The target is thioredoxin-2 from Burkholderiales, with the sequence: MTDFSTQTNPAAPDDRSWVVCLCAEWCGACREYRPLFEQVARAHAQFRFAWVDIEDHAELADEFDVETFPTLLIAGTDGTRFLGPLLPHAETLARLLGALQPAQPSAPEVATLLDALGREPAGFSVA

The starting binder is a nanobody, numbered sequentially along its chain: QVQLVETGGGLVQPGGSLRLSCTASGFTVEKIAMNWVRQAPGKGLEWLSGIYPGEGYTYYADSVKGRFTISRDNAKNTLYLQMNSLQPDDTAVYFCARVKFGSGGFIPAYWGQGTQVTVSS

Modelled complex:
């Protein structure tokens, strides 16, 4: 295999599910959570991890009912496995990733977000 | 019918403390994210603090972190805000609320009539 993990190569399909954190830089809890989210990302290569700042990406994020920071989305081509509040601890996310529920059909705003992530992964990806 | 009723406001000297209460009816405060917000005279809404559903993780705006403490008594279906080290800039009407966060801040989805806090020497 000649593909390097840091290389962007559109010919190498990546169908791993996304783990997405919806957050805002102005929120102190978000600033504290980001390094923990990155830590979990480095330990879970079976997923793609994305950080979506709701101020920087209003066109994507404003379609979601974000009632907490963080709000987590876990979804892929097979559907959505989680969308909602999650305690901002590394072990809580890791436990969730180890016990995911069956996928449900994704809402239109999820499909739109995943499409945007897939087109420009370097703009959102962590670890 | 959903109602939120804030109480506990009043006049206090700088450096003083107050505890605000918010009694909910028509829903269970433990099951949704709850928040405190305020509106100072002639200003827009400012988000202060939130508490998660369930286990009750709490988080705060930088402007109040270390001085204000949000808490919840699930048996009484009541949200609290303990406010310490109050200063004149804390003068506002305080509301408990369910909010939606988005670009440019937040929108209160449900909120009460508020309780006035006045900090004055």
């Amino acid at each position: 295999m000649t593909d390097f993990s840091t290389q962007t190569n559109p010919a190498a399909p990546d169908d791993r599910s996304w783990v997405v954190c919806l957050c805002a830089e102005w929120c102190g809890a978000c600033r504290e959570y980001r390094p923990l989210f990155e830590q979990v990302a480095r330990a879970h290569a079976q997923f793609r991890f994305a950080w979506v700042d709701i101020e920087d990406h209003a066109e994507l994020a404003d379609e979601f009912d974000v009632e907490t920071f963080p709000t987590l989305l876990i979804a892929g081509t097979d559907g959505t496995r989680f969308l909602g509040p999650l305690l901002p601890h590394a072990e809580t996310l890791a436990r969730l990733l180890g016990a995911l529920q069956p996928a449900q059909p994704s809402a239109p705003e999820v499909a739109t977000l995943l499409d945007a992530l897939g087109r420009e992964p370097a703009g959102f990806s962590v670890a | 019918q959903v109602q939120l009723v804030e109480t506990g406001g009043g006049l206090v000297q700088p450096g003083g403390s107050l505890r605000l209460s918010c009694t909910a009816s028509g829903f269970t405060v433990e099951k949704i994210a709850m928040n405190w917000v305020r509106q100072a005279p002639g200003k827009g809404l400012e988000w202060l603090s939130g508490i998660y559903p369930g286990e009750g993780y709490t988080y705060y705006a930088d402007s109040v972190k270390g001085r204000f403490t949000i808490s919840r008594d699930n048996a009484k279906n009541t949200l609290y805000l303990q406010m310490n080290s109050l200063q004149p800039d804390d003068t506002a009407v305080y509301f408990c609320a369910r909010v939606k966060f988005g670009s440019g801040g937040f929108i209160p989805a449900y909120w009460g009539q508020g309780t006035q806090v006045t900090v004055s020497s």

All structures and outcomes described here are computed predictions, not measurements.

## Mutant 1: F101I

Benchmarked against the starting design, the F101I mutant ranks far lower for predicted binding. Phe101, in the binder's CDR3, rests against target Trp26, Val66, Glu67 and Phe69 and shares a backbone hydrogen bond with Val66. With isoleucine, the binder cannot be placed reliably, which suggests that this partly aromatic patch needs a broad ring. The starting design remains the incumbent, the best so far and the basis for the next mutant.

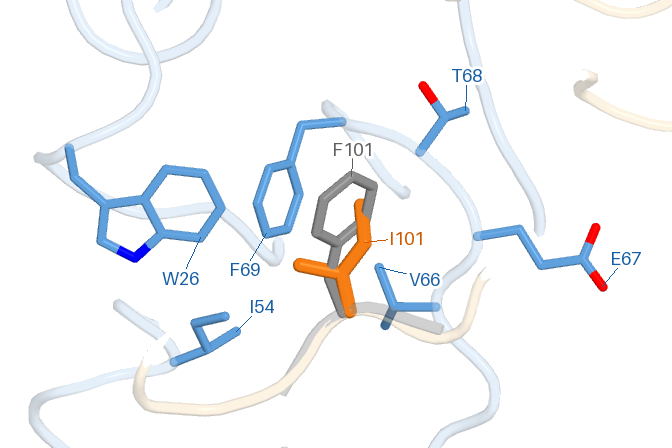
F101I near target Trp26, Val66 and Phe69, with the old side chain gray, the new one orange and target residues blue. Each close-up shows one of several predicted models, with close polar atoms joined by dashes; a bond that most other predictions lack is treated as absent in the text.

## Mutant 2: Y57D

In this binder, Y57D is predicted to reduce binding sharply. Tyr57 of CDR2 covers target Leu87 and Pro88, whereas the mutant has no well-defined binding mode. A short, charged aspartate probably suits that nonpolar surface poorly, and the tyrosine stays.

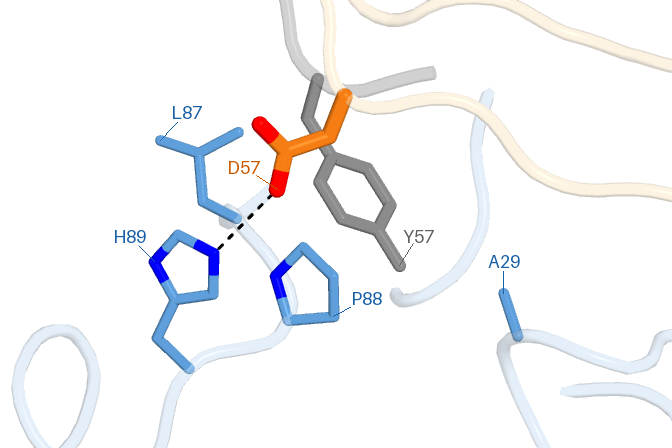
Y57D beside target Leu87, Pro88 and His89.

## Mutant 3: Y52F

For the binder carrying Y52F, modelled association is strongly favored over the incumbent. Tyr52 of CDR2 lies against target Thr68, Phe69 and Pro85 through Pro88, and hydrogen-bonds to the backbone of Phe69, Pro70 and Leu86. Phenylalanine gives up those bonds and the Pro88 contact but keeps the rest. Burying a hydroxyl in this largely nonpolar site may cost more than its bonds repay. This mutant becomes the incumbent.

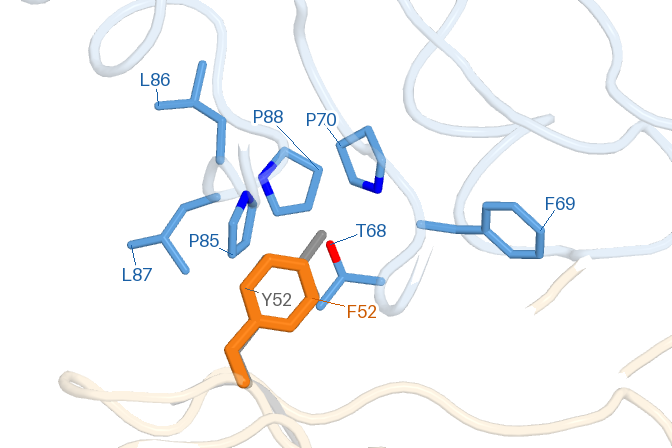
Y52F among target Thr68, Phe69, Pro85, Leu86 and Leu87.

## Mutant 4: G104R

Checked in silico, G104R appears neutral for binding. The backbone of CDR3 Gly104 hydrogen-bonds to target Glu55, while arginine finds no lasting partner despite its complementary charge. The bond seems dispensable, and the incumbent stands.

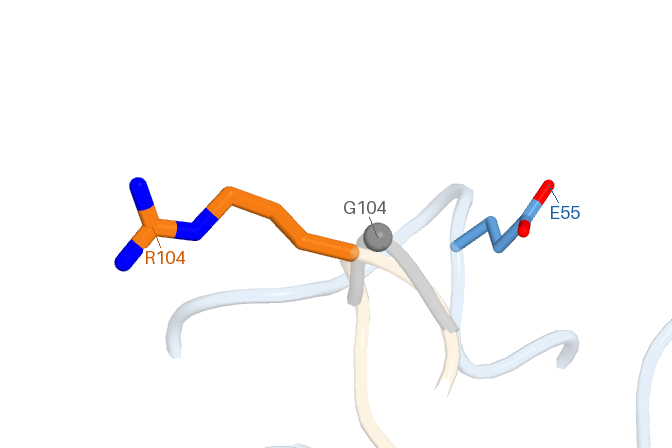
G104R near target Glu55.

## Mutant 5: K100V

Owing to K100V, the complex is predicted to weaken greatly. Lys100 of CDR3, salt-bridged to target Asp65 in the starting design, hydrogen-bonds to the backbone of target Asp62 in the incumbent. Valine merely leans against Asp65. This acidic stretch probably favors a long, positively charged side chain, and the lysine is retained.

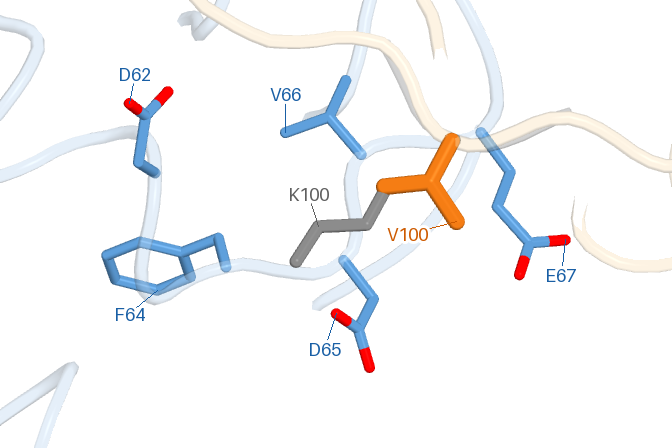
K100V beside target Asp62, Phe64 and Asp65.

## Mutant 6: G102E

G102E can be regarded as an upgrade to predicted binding. Gly102 of CDR3 only grazes target Ile54, Glu55 and Asp62. The glutamate sits close to that same aspartate, where like charges should repel, so the contacts do not explain the gain. G102E joins Y52F in the incumbent.

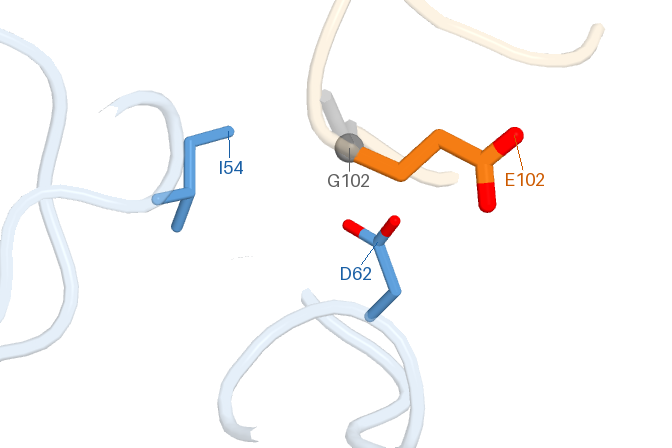
G102E near target Ile54 and Asp62.

## Mutant 7: Y59N and G104F

Set against the incumbent, the mutant with Y59N and G104F ranks far lower for computed binding. Tyr59 of CDR2 contacts target Cys27, Ala29 and Phe69 and hydrogen-bonds to the Phe69 backbone, whereas asparagine scarcely reaches Phe69. Binder Phe104 loses the glycine's bond to target Glu55. Elsewhere, binder Ala33 parts from target Glu67, and binder Phe52 from target Leu86. The earlier tolerance of arginine at position 104 casts suspicion on Y59N, but neither substitution is isolated, and neither is kept.

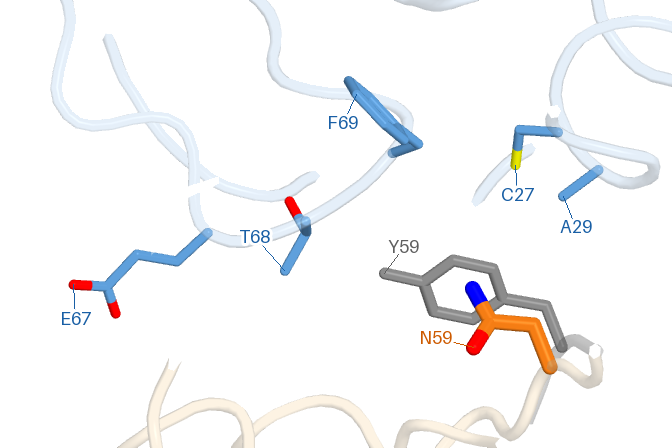
Y59N beside target Cys27, Ala29 and Phe69.

## Mutant 8: G104R

In the binder that now carries Glu102, G104R leaves predicted binding essentially unaltered. Again the backbone bond to target Glu55 disappears, and the arginine makes no persistent contact in its place. The glycine stays.

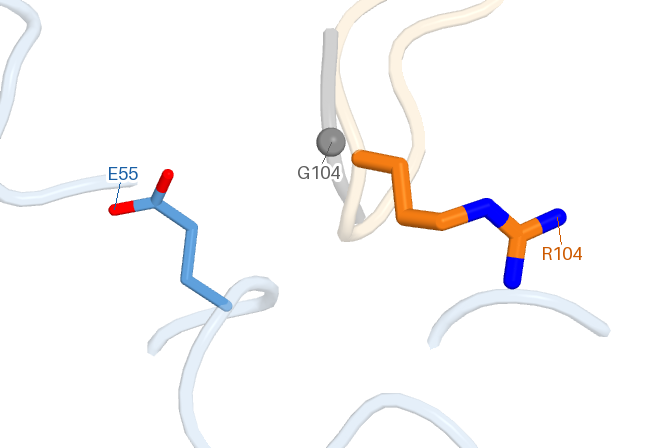
G104R shown with target Glu55.

## Mutant 9: F52N and S103H

With F52N and S103H, modelled association is strongly disfavored relative to the incumbent. Binder Asn52 retains target Thr68 but loses Phe69, Pro85, Leu86 and Leu87. In CDR3, His103 preserves the serine's contact with target Ala58 and its hydrogen bonds to target Asp62, and adds packing against that aspartate and target Glu55. Loss of the ring is the likelier cause, although the pair cannot be separated. Both are discarded.

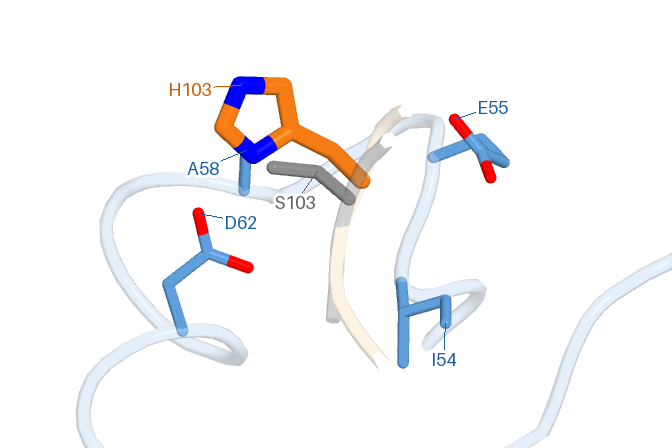
S103H near target Glu55, Ala58 and Asp62.

## Mutant 10: I107T and P108A

Assessed computationally, I107T and P108A together appear to improve binding. Neither CDR3 position touches the target consistently, before or after, so the contacts offer no explanation. Replacing a bulky residue and a rigid proline might let the loop settle differently, but neither substitution can be credited alone. Both enter the incumbent.

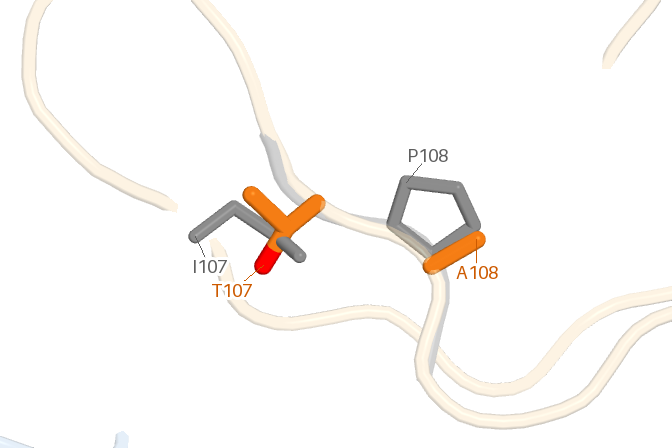
I107T and P108A, with no target residue close enough to be drawn.

## Mutant 11: Y59F

As a result of Y59F, the modelled complex weakens markedly. Without its hydroxyl, binder residue 59 cannot bond to the backbone of target Phe69, and the ring only brushes target Cys27, Ala29, Thr68 and Phe69. Binder Phe101 also loses target Thr68, while binder Lys100 gains contact with target Asp65. Unlike the hydroxyl at position 52, this one seems to anchor its ring, and Tyr59 is retained.

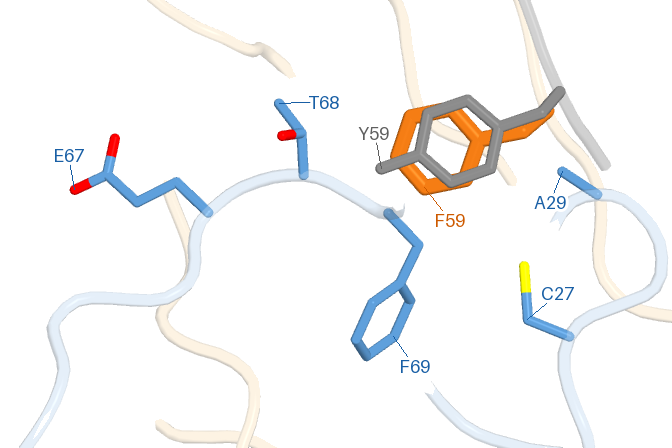
Y59F near target Cys27, Ala29, Thr68 and Phe69.

## Mutant 12: R98N

R98N is best read as neutral for predicted binding. Arg98 of CDR3 lies along target Glu67 and forms a salt bridge with it, whereas asparagine hardly meets it. Binder Glu55 loses target Leu87, and binder Lys100 gains target Asp65. The salt bridge may contribute little net stability, as is common near solvent. The incumbent is unchanged.

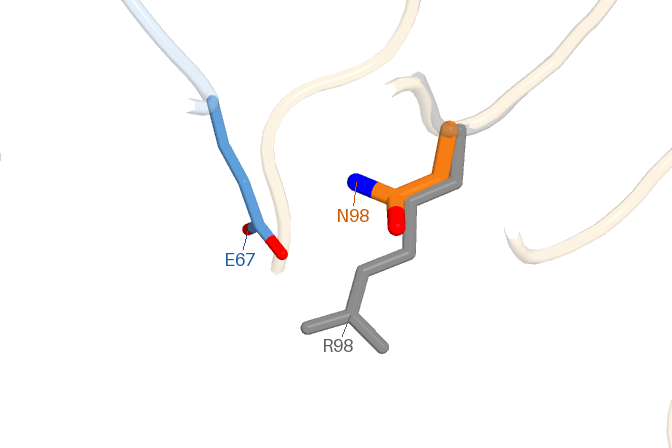
R98N beside target Glu67.

## Mutant 13: Y57F

Compared with the incumbent, the Y57F mutant ranks about equally for predicted binding. The ring keeps its contact with target Pro88, though not with Leu87. Taken with Y57D, this suggests that the position needs its ring more than its hydroxyl. The substitution is not carried forward.

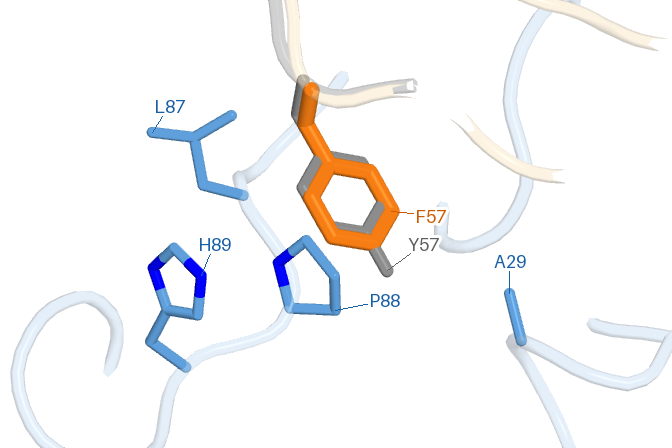
Y57F beside target Leu87 and Pro88.

## Mutant 14: E30S

In this nanobody, E30S is not expected to alter binding appreciably. Neither glutamate nor serine at this CDR1 position engages the target steadily, which probably explains the indifference. Glu30 stays.

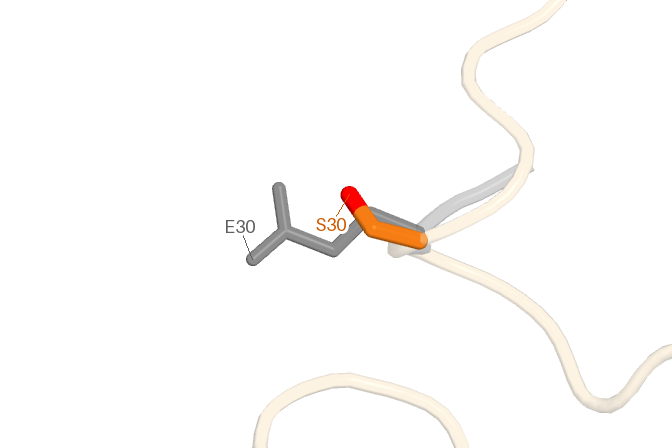
E30S, with no target residue near enough to be shown.

## Mutant 15: Y57F and F101I

For the binder carrying Y57F and F101I, computed association is heavily disfavored. No dependable arrangement replaces the one in which binder Tyr57 covers target Leu87 and Pro88 and binder Phe101 meets target Trp26 and Val66 through Phe69. Because Y57F alone is neutral in this incumbent and F101I alone disrupts the starting design, the isoleucine is very probably responsible. The pair is rejected.

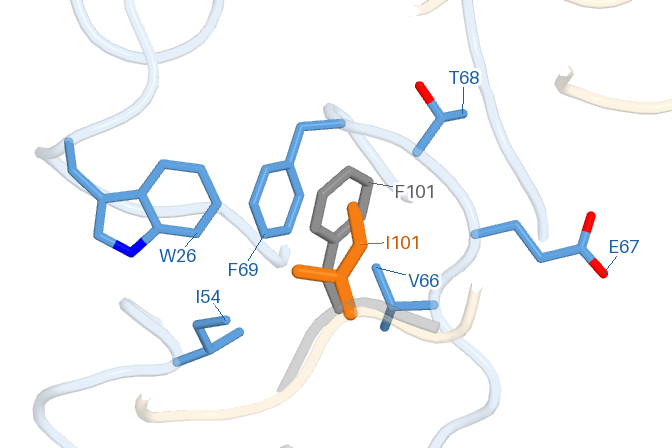
F101I among target Trp26, Val66, Glu67, Thr68 and Phe69.

## Mutant 16: F52Y and S103L

Examined in silico, F52Y with S103L appears to be a major downgrade, and the binder's placement becomes uncertain. Tyrosine restores the hydroxyl disfavored earlier near target Phe69 and Leu86, while leucine cannot make the side-chain hydrogen bond from binder Ser103 to target Asp62. Either or both may contribute, and the incumbent stands.

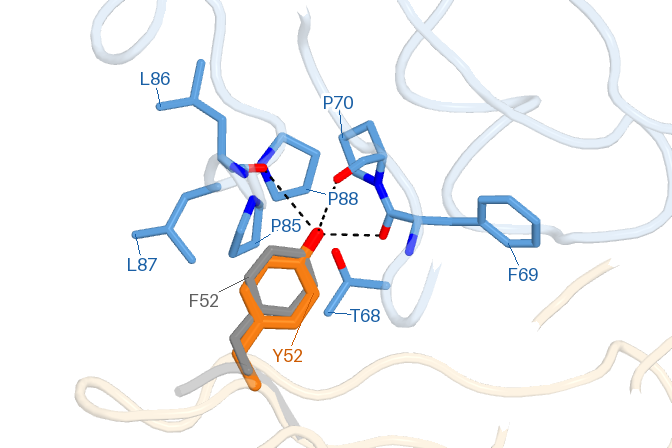
F52Y among target Phe69, Pro70, Pro85 and Leu86.

## Mutant 17: G105E

With G105E, the complex is expected to weaken substantially. Gly105 of CDR3 lightly touches target Trp26 and Glu55, but glutamate holds no stable contact. Binder Glu55, Arg98 and Phe101 lose their packing against target Leu87, Glu67 and Thr68, respectively, although binder Lys100 and Glu102 gain contact with target Asp65 and Asp62. The loop may need glycine's flexibility, or target Glu55 may repel the added charge. Gly105 is kept.

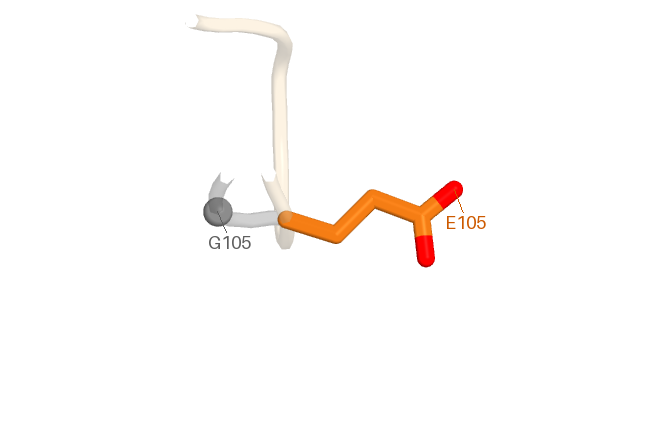
G105E, with no target residue within drawing distance.

## Mutant 18: K100M

K100M amounts to a severe downgrade in predicted binding. Methionine approaches lysine in length but lacks the amine that can bond to the backbone of target Asp62, and the mutant adopts no reliable position on the target. Together with K100V, this implies that charge or hydrogen bonding matters here, beyond reach alone. Lys100 remains.

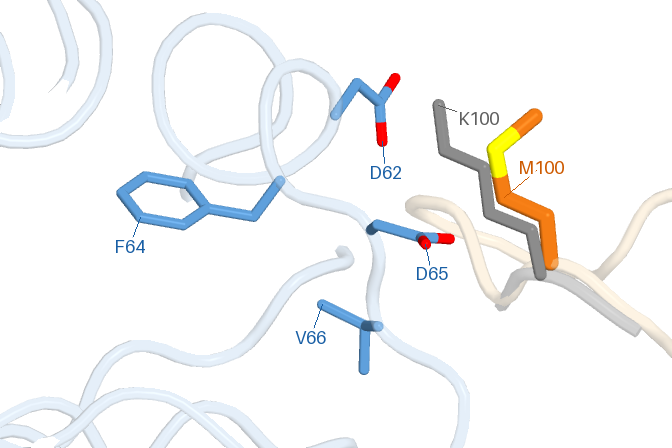
K100M laid onto the earlier design's pose, near target Asp62, Phe64 and Asp65.

## What the target asks of a binder

The best design overall carries Y52F, G102E, I107T and P108A. It ranks far above the starting design for predicted binding, and its interface is modelled with confidence.

Its sequence is: QVQLVETGGGLVQPGGSLRLSCTASGFTVEKIAMNWVRQAPGKGLEWLSGIFPGEGYTYYADSVKGRFTISRDNAKNTLYLQMNSLQPDDTAVYFCARVKFESGGFTAAYWGQGTQVTVSS

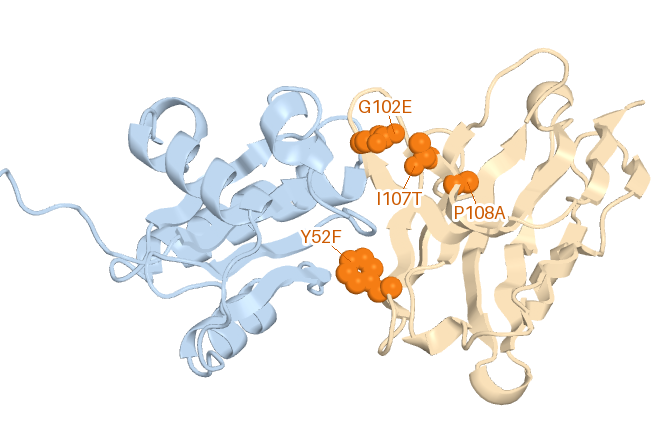
The whole final complex, with the target pale blue, the binder pale orange and side chains that differ from the start as orange spheres.

The predictions favor an interface carried by aromatic binder residues. Position 52 prefers phenylalanine to tyrosine against target Phe69 and Pro85 through Leu87. Position 59 prefers tyrosine, whose hydroxyl reaches the backbone of target Phe69. Position 57 accepts either ring over target Pro88, and position 101 favors phenylalanine beside target Trp26 and Val66.

Along the target's acidic edge, the predictions favor lysine at binder position 100 and glycine at 105. They also favor binder Glu102 and the pair Thr107 and Ala108, for reasons the contacts leave open. Binder Ser103 bonds to target Asp62 but is never varied alone. Framework Trp47, Asp62 and Lys65 meet target Trp26, Arg31 and Glu32, respectively, and their importance is untested. The binder tolerates E30S, R98N and G104R without predicted gain.

The predictions argue against trading the binder's aromatic rings for smaller or charged side chains, removing the hydroxyl of Tyr59, making position 100 nonpolar, or placing glutamate at 105.